The target was 7,8-dihydroneopterin aldolase from Bacilli.

Target sequence: MDKIYLNQLAFYGYHGVLKEENELGQTFMVDLELLLDLKKAGVSDQVTDSIHYGEVYQKVKEIVEGKPVALIEALAEKIASELITQYDKLCACKVKVIKPNPPIAGHYQSVAVEIYREKTDYE

Starting nanobody, numbered sequentially along the chain: EVQLVESGGGLVQTGGSLRLSCTASGSISNFHAMGWYRQVPGTQYELVAGIRRDGKIVYEDSVKGRFTISRDNAKNTLYLQMNSLKPEDTGMYYCAGFEIGRVHPSWGQGTQVTVSS

Predicted complex (target, then binder):
């Protein structure tokens, strides 16, 4: 199936279970794959036959910069749910949320979750 | 990337005071947050004190009431006033900041604080 990619969307947020995460915050990154048929949009040259990636960016921004959650799994689920329910043309999406750590944190370079959701997951 | 350089560490007796400085090569108003972290060799880093761009301040519980974080945007400098020092406060102190538009925080090289009993 055809895809639209939005790569390396970066936002400053306060998600996490640690005091410093909730109080000082950190940068979160989001990668998206939006699965839909792109043939009609490719032929018609009409944005109404596709998904407006600028609108997608703004929806993701509102979620990541909004009310904090404890788990990046919850953040990824919120993003997937919003996109699938708002865009009738969207058949499925893949959402990856990355939480980078400071270079001297010592126990890992980053943590990420990646989820895949289809339209039927929200029926 | 903005460079951060710490100074003001040293040897001090229990009950003494030190003031740490962290001077940035660029504007610290371009950071979402800045903070002081410390490490005893062989242990994990811990946040000591942090300050957000909006002015919200956080302290680790064991330093609350004894340490004061502040910044001077005109001098691009972050400070940590450390009073009533204890041997448990001994460690390498690092300045760190989350620069707007960058994924990873910037870190200084650290300044040693040693509190003798």
């Amino acid at each position: 199936m055809d895809k639209i990619y939005l790569n390396q969307l970066a936002f400053y947020g306060y998600h996490g279970v640690l005091k410093e995460e909730n109080e000082l915050g950190q940068t979160f990154m989001v990668d998206l794959e939006l699965l839909l048929d792109l043939k009609k949009a490719g032929v018609s040259d009409q944005v109404t036959d596709s998904i407006h990636y600028g609108e997608v960016y703004q929806k993701v921004k509102e979620i990541v910069e909004g009310k904090p959650v404890a788990l990046i799994e919850a953040l990824a689920e919120k993003i997937a749910s919003e996109l699938i329910t708002q865009y009738d043309k969207l058949c499925a999406c893949k959402v990856k949320v990355i939480k980078p750590n400071p270079p001297i944190a010592g126990h890992y370079q980053s943590v990420a979750v990646e989820i895949y959701r289809e339209k039927t997951d929200y029926e | 990337e903005v460079q951060l350089v710490e100074s003001g560490g040293g040897l001090v007796q229990t009950g003494g005071s030190l003031r740490l400085s962290c001077t940035a090569s660029g504007s610290i108003s371009n950071f979402h947050a800045m903070g002081w972290y410390r490490q005893v060799p062989g242990t994990q880093y811990e946040l000591v004190a942090g300050i957000r761009r909006d002015g919200k301040i956080v302290y680790e519980d064991s330093v609350k009431g004894r340490f004061t974080i502040s910044r001077d945007n005109a001098k691009n400098t972050l400070y940590l006033q450390m009073n009533s020092l204890k041997p448990e406060d001994t460690g390498m102190y690092y300045c760190a900041g989350f620069e707007i538009g960058r994924v990873h925080p910037s870190w200084g090289q650290g300044t040693q604080v040693t509190v003798s009993s």

All structures and binding outcomes here are predictions from modeled complexes, not measurements.

Trial 1 made A33V+G50W in the starting design, the first lead. In the binder's CDR1, A33 rested against target L24, which G50 in CDR2 only grazed. Predicted affinity decreased, and the pair was dropped. The variant had no reliable binding pose. Both substitutions added bulk beside the same leucine, so crowding was a plausible cause.

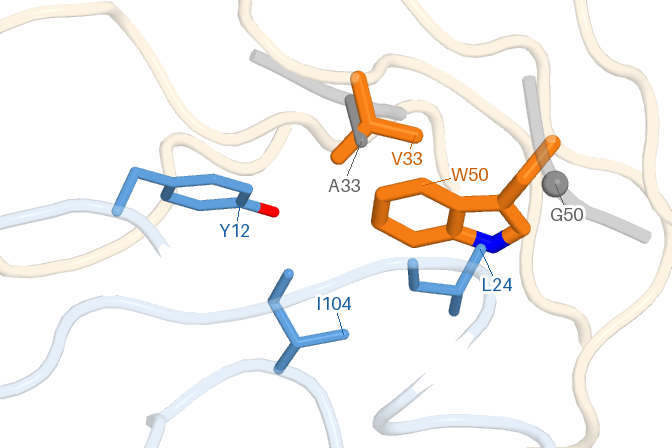
A33V+G50W near target Y12, L24 and I104, with old side chains gray, new ones orange and target residues blue. Throughout, dashed lines are the polar contacts of just the one model drawn; the text follows the consensus of the predictions, so the two can differ.

Trial 2 combined G50H+Y59G in CDR2, changing the glycine beside target L24 and a tyrosine whose backbone hydrogen-bonded to target K19. The variant scored far below the current lead and could not be placed confidently on the target. Histidine may not have fitted where glycine had been. Glycine at 59 could still offer a backbone hydrogen bond, but its flexibility might have loosened the strand.

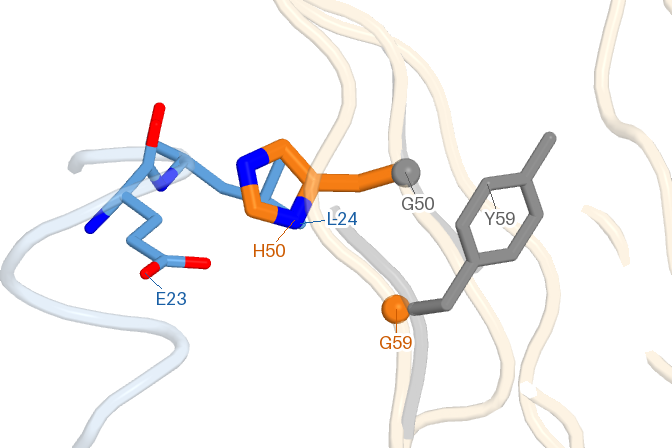
G50H+Y59G laid onto the earlier design's pose, with target E23 and L24.

In trial 3, H32Y+H104I replaced two binder histidines: H32 in CDR1 lay against target Y12, and H104 in CDR3 brushed target P100 and N101. The pair was predicted to be severely damaging. No dependable pose emerged. The larger ring at 32 may have fitted poorly against Y12, or the branched isoleucine may have disturbed CDR3.

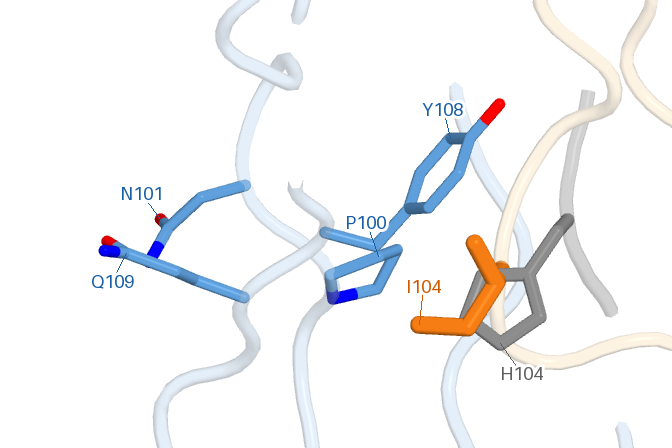
H104I with target P100, N101, Y108 and Q109.

Trial 4 introduced A33I+F98Y. Binder A33 touched target L24, while F98 in CDR3 packed against target Y12 and Q26. The substitutions were predicted to be tolerated, with no clear gain, and the current lead was kept.

I33 still met L24, and Y98 kept the phenylalanine's partners while also packing against and hydrogen-bonding to target N101. The binder's H104 and V103 backbone gained hydrogen bonds to N101 too, and its Q44 reached target A105. In exchange, binder Y45 left target I104, binder R52 left L24, and the binder's R102 backbone lost its bond to target T27. Gains and losses apparently canceled. Since isoleucine fitted at 33, the tryptophan at 50 became the likelier problem in trial 1.

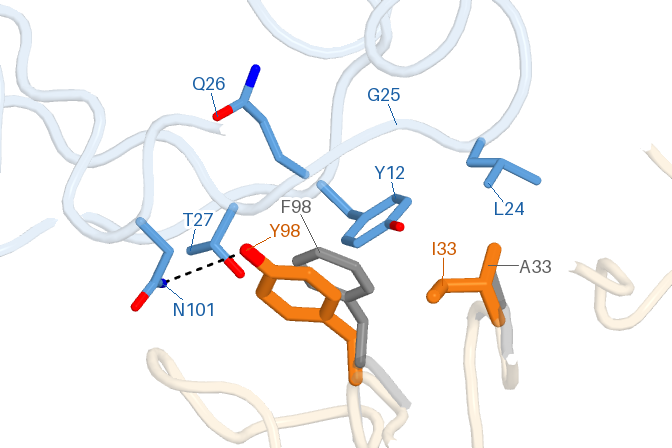
A33I+F98Y with target Y12, L24, G25, Q26, T27 and N101.

Trial 5 tested M34L+G50L, at CDR1 and CDR2 positions that each made only glancing contact with target L24. Predicted affinity fell sharply, and the model found no convincing pose. Leucine might seem a natural partner for another leucine, but the binder's G50 may have been useful precisely because it left room for L24. A contribution from M34L could not be excluded.

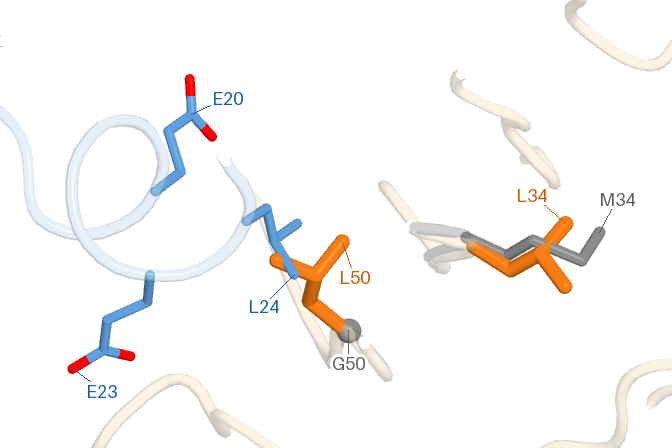
M34L+G50L laid onto the earlier design's pose, with target E20, E23 and L24.

Trial 6 paired H32W+R52V. Binder H32 contacted target Y12, and R52 in CDR2 lay along target Y14 and L24 while hydrogen-bonding to the backbone of target E23. This variant was expected to be a much weaker binder. Its placement was uncertain, but valine has neither the reach nor the hydrogen-bond donors of arginine, and tryptophan may have been too large beside Y12.

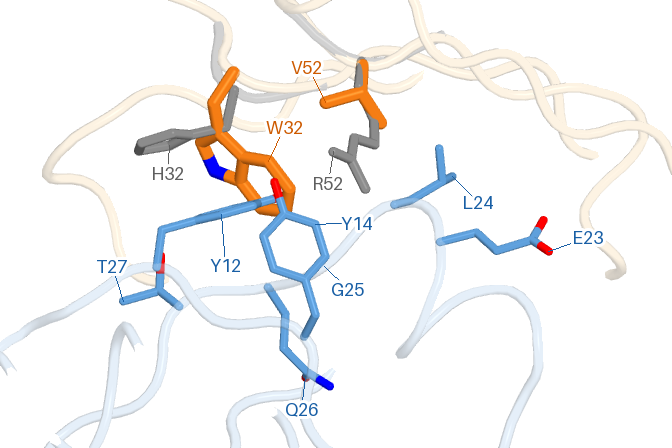
H32W+R52V laid onto the earlier design's pose, with target Y12, Y14 and E23 through T27.

Trial 7 made R52K+H104Y, changing the binder arginine that engaged target Y14, L24 and the E23 backbone, and the histidine at the edge of target P100 and N101. It scored about level with the current lead and was not adopted. K52 reproduced the arginine's contacts, including the hydrogen bond, and Y104 settled against P100. A long, positively charged side chain seemed able to do the job at 52, while the added packing at 104 brought no evident net benefit.

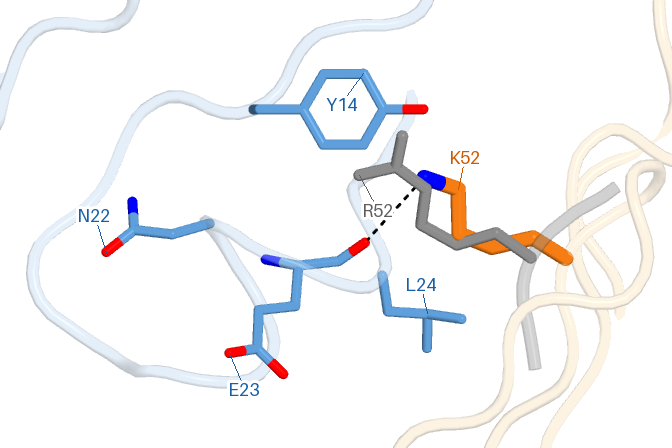
R52K with target Y14, N22, E23 and L24.

In trial 8, Y59K+V103T altered the binder tyrosine whose backbone bonded to target K19 and the CDR3 valine that packed on target M29 and P100. The combination was predicted to be damaging, and it yielded no trustworthy pose. Threonine has nearly the shape of valine, but would put a hydroxyl against a nonpolar patch. Lysine at 59 might also have been repelled by K19.

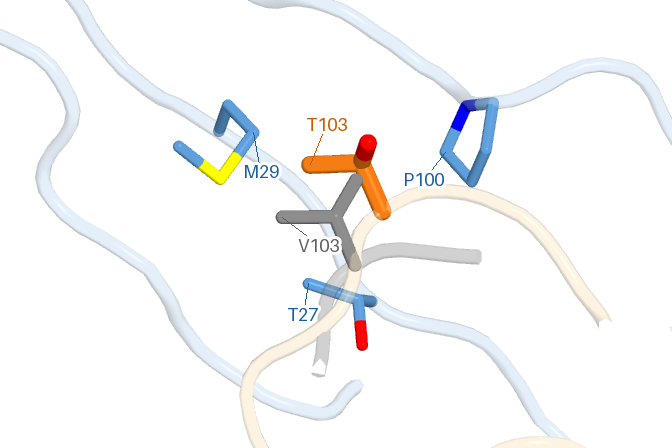
V103T with target T27, M29 and P100.

Trial 9 used R52K+P105E. Binder R52 contacted target Y14, L24 and the E23 backbone, and P105 in CDR3 sat against target P102. The variant scored below the current lead. K52 now held only Y14, and E105 merely skimmed target N101, P102 and P103. Because R52K had been tolerated in trial 7, suspicion fell on the glutamate, which gave up the proline's packing and rigidity without finding a charged partner.

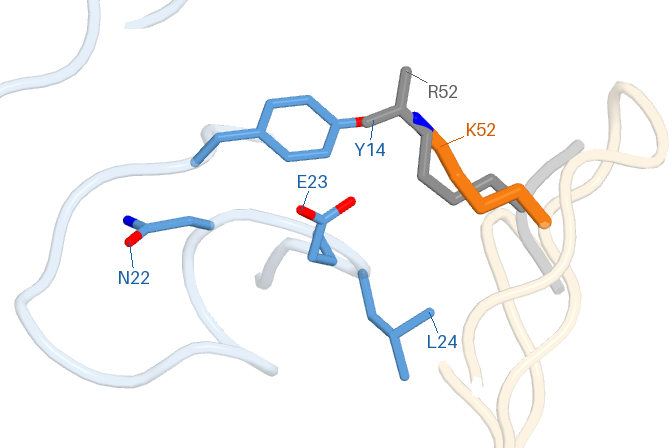
R52K with target Y14, N22, E23 and L24.

Trial 10 brought together G50L+V103I, at the binder glycine bordering target L24 and the valine on target M29 and P100. A large decrease in affinity was predicted, with no well-defined pose. Every variant that placed a side chain at 50 had fared badly, which supported the idea that space there was tight. The effect of the slightly larger isoleucine at 103 could not be separated from it.

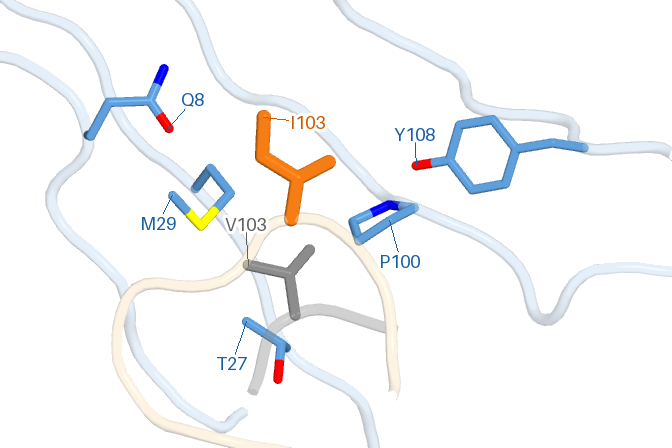
V103I with target Q8, T27, M29, P100 and Y108.

Trial 11 made M34V+F98A. Binder M34 lightly touched target L24, and F98 lay against target Y12 and Q26. The pair was predicted to be advantageous, and this variant became the current lead.

V34 had no persistent contact with the target, and A98 kept only Y12, so the contacts did not explain the gain. Position 34 usually points into a nanobody's core, and smaller residues there and at 98 may have let the loops settle differently. Neither substitution could be credited alone.

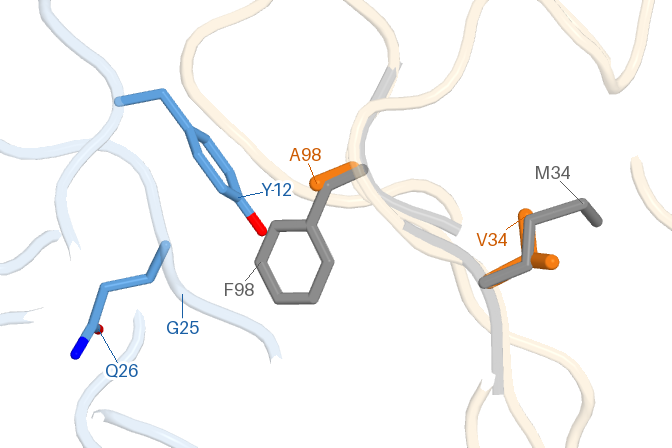
M34V+F98A with target Y12, G25 and Q26.

Trial 12 applied N30D+A98F to the new lead. Binder N30 in CDR1 had no lasting target contact, while A98 touched target Y12. The result was expected to be a far weaker binder, and it lacked a reliable pose. Phenylalanine had been accommodated at 98 in the starting design, so the new negative charge at 30, or a change in the shape of CDR1, may have contributed. The pairing left the cause unresolved.

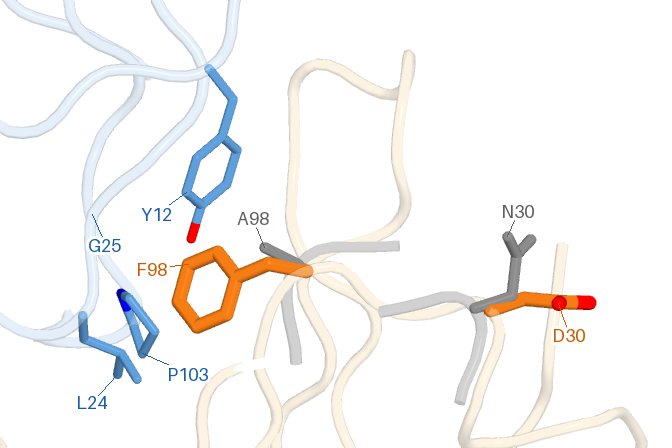
N30D+A98F with target Y12, L24, G25 and P103.

Trial 13 tested V58D+P105I. In the current lead, V58 of CDR2 packed against target E23 and L24, and binder P105 no longer touched the target consistently. Predicted affinity dropped steeply, and the binding orientation was unresolved. Aspartate at 58 would have replaced a nonpolar contact with a negative charge next to E23, a likely source of repulsion, although isoleucine at 105 might also have altered CDR3.

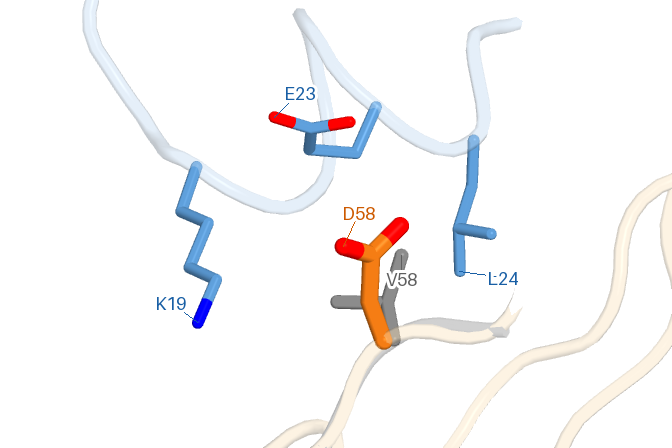
V58D laid onto the earlier design's pose, with target K19, E23 and L24.

Trial 14 combined H32F+V103T, at the binder histidine on target Y12 and the valine on target M29 and P100. It scored well below the current lead, by a wide margin. F32 still met Y12, but T103 kept M29 and lost P100. The backbone hydrogen bonds from binder Y59 to target K19 and from binder R102 to target T27 also disappeared. These widely separated losses suggested that the whole binder sat less snugly, whether through the more polar residue at 103 or the loss of histidine's smaller, polar ring at 32.

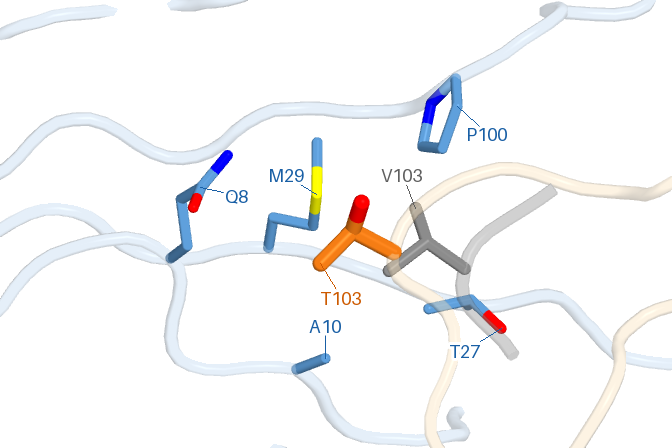
V103T with target Q8, A10, T27, M29 and P100.

In trial 15, R52W+Y59R changed both the CDR2 arginine spanning target Y14, E23 and L24 and the tyrosine whose backbone bonded to target K19. The pair was predicted to be highly damaging. No credible complex was obtained. A rigid indole probably could not follow the path that arginine or lysine took to the E23 backbone, and arginine at 59 would have added positive charge near K19.

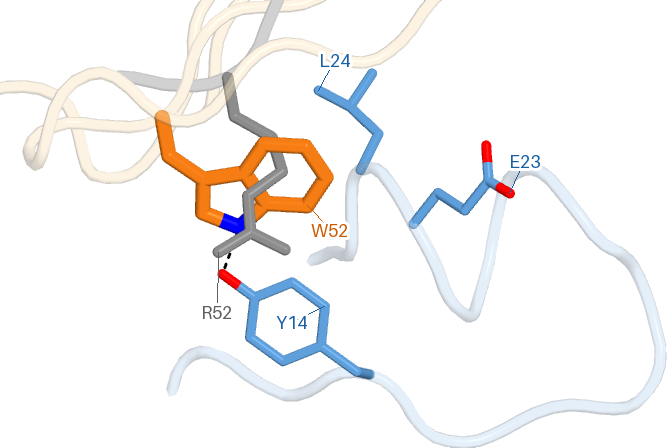
R52W with target Y14, E23 and L24.

Trial 16 made A98L+V103A in CDR3, where A98 touched target Y12 and V103 covered target M29 and P100. The variant was expected to bind much more weakly, and its pose could not be established. Alanine at 103 likely left the nonpolar patch underfilled. Leucine's role was unclear, since both smaller and larger residues had been accommodated at 98.

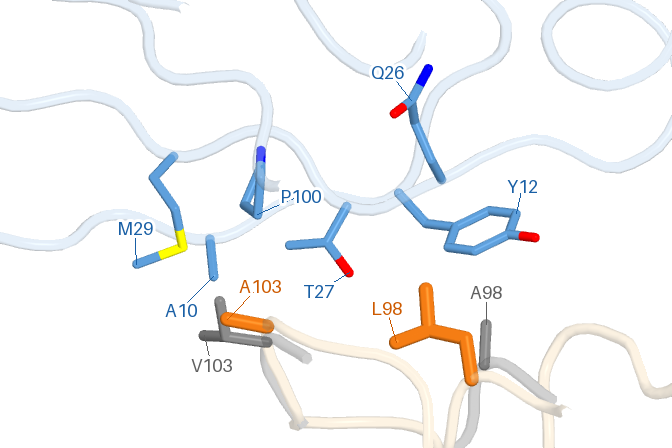
A98L+V103A with target A10, Y12, Q26, T27, M29 and P100.

Trial 17 introduced A98F+P105R in CDR3. Binder A98 contacted only target Y12, and P105 had no steady partner. Predicted affinity increased greatly, and the variant became the current lead.

F98 packed against target Y12, Q26, T27 and N101. R105 formed a salt bridge with target E20, packed on N101, and hydrogen-bonded with it through both its own backbone and that of the asparagine. Binder framework residue Y37 gained a hydrogen bond to E20. The binder's V103 backbone bonded to T27 and N101, while its R102 backbone let go of T27.

Arginine appeared to tie the target's E20 helix and N101 loop to CDR3, and a nearby E20 would also fit the poor showing of glutamate at 105. The contrast with trial 12, which shared A98F, pointed toward R105 as important, though it was never tested without the restored phenylalanine.

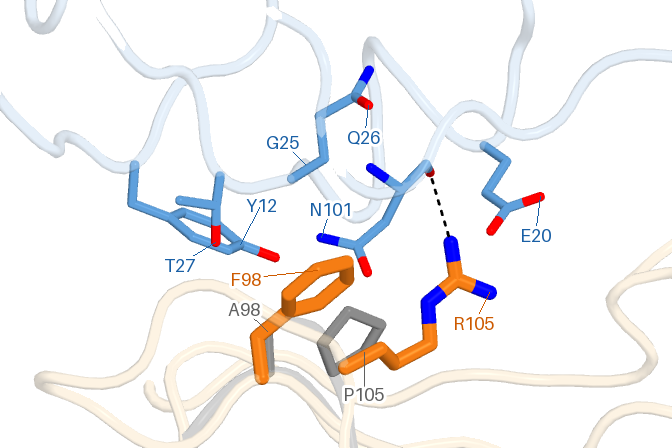
A98F+P105R with target Y12, E20, G25, Q26, T27 and N101.

The trial 17 design was the best overall and scored far above the start, with a modeled interface of moderate confidence. Because position 98 had returned to phenylalanine, it differed from the start only by M34V+P105R.

Final sequence: EVQLVESGGGLVQTGGSLRLSCTASGSISNFHAVGWYRQVPGTQYELVAGIRRDGKIVYEDSVKGRFTISRDNAKNTLYLQMNSLKPEDTGMYYCAGFEIGRVHRSWGQGTQVTVSS

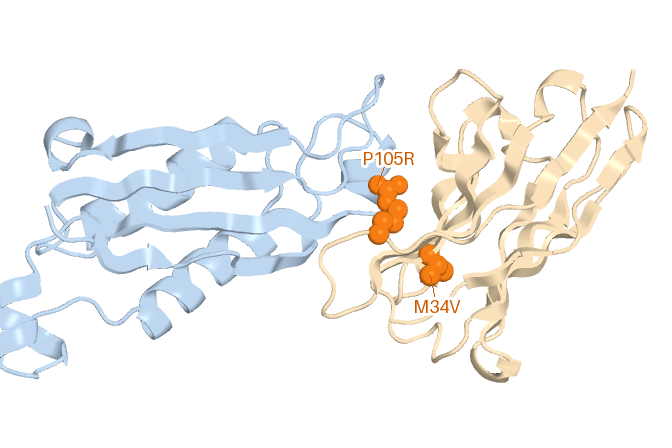
The final complex, with the target pale blue, the binder pale orange and side chains that differ from the start as orange spheres.

The predictions favored a binder that wrapped the target's K19 to L24 helix and reached across to Y12, T27, M29 and the loop at P100 and N101. On the helix, target E20 was best met by arginine at binder position 105 and the hydroxyl of Y37. Target L24 was covered by binder A33, L47 and R52, with glycine at 50 apparently leaving it room. Position 52 suited a long hydrogen-bond donor, arginine or possibly lysine, that could lie on target Y14 and reach the E23 backbone. Binder V58 supplied nonpolar packing on E23, while target K19 paired with binder D61 and the Y59 backbone.

Beyond the helix, the models favored histidine at 32 against target Y12, phenylalanine at 98 when accompanied by R105, and valine at 103 on target M29 and P100, with CDR3 backbone hydrogen bonds to T27 and N101. Valine at 34 was part of the best design without contacting the target.

The predictions argued against bulk at 50, larger aromatics at 32, valine or tryptophan at 52, acidic residues at 58 or 105, glycine or positive charge at 59, and threonine, alanine or isoleucine at 103. All substitutions were tested in pairs, and many gave no reliable pose, so these cautions rested on recurring patterns and chemistry rather than isolated effects.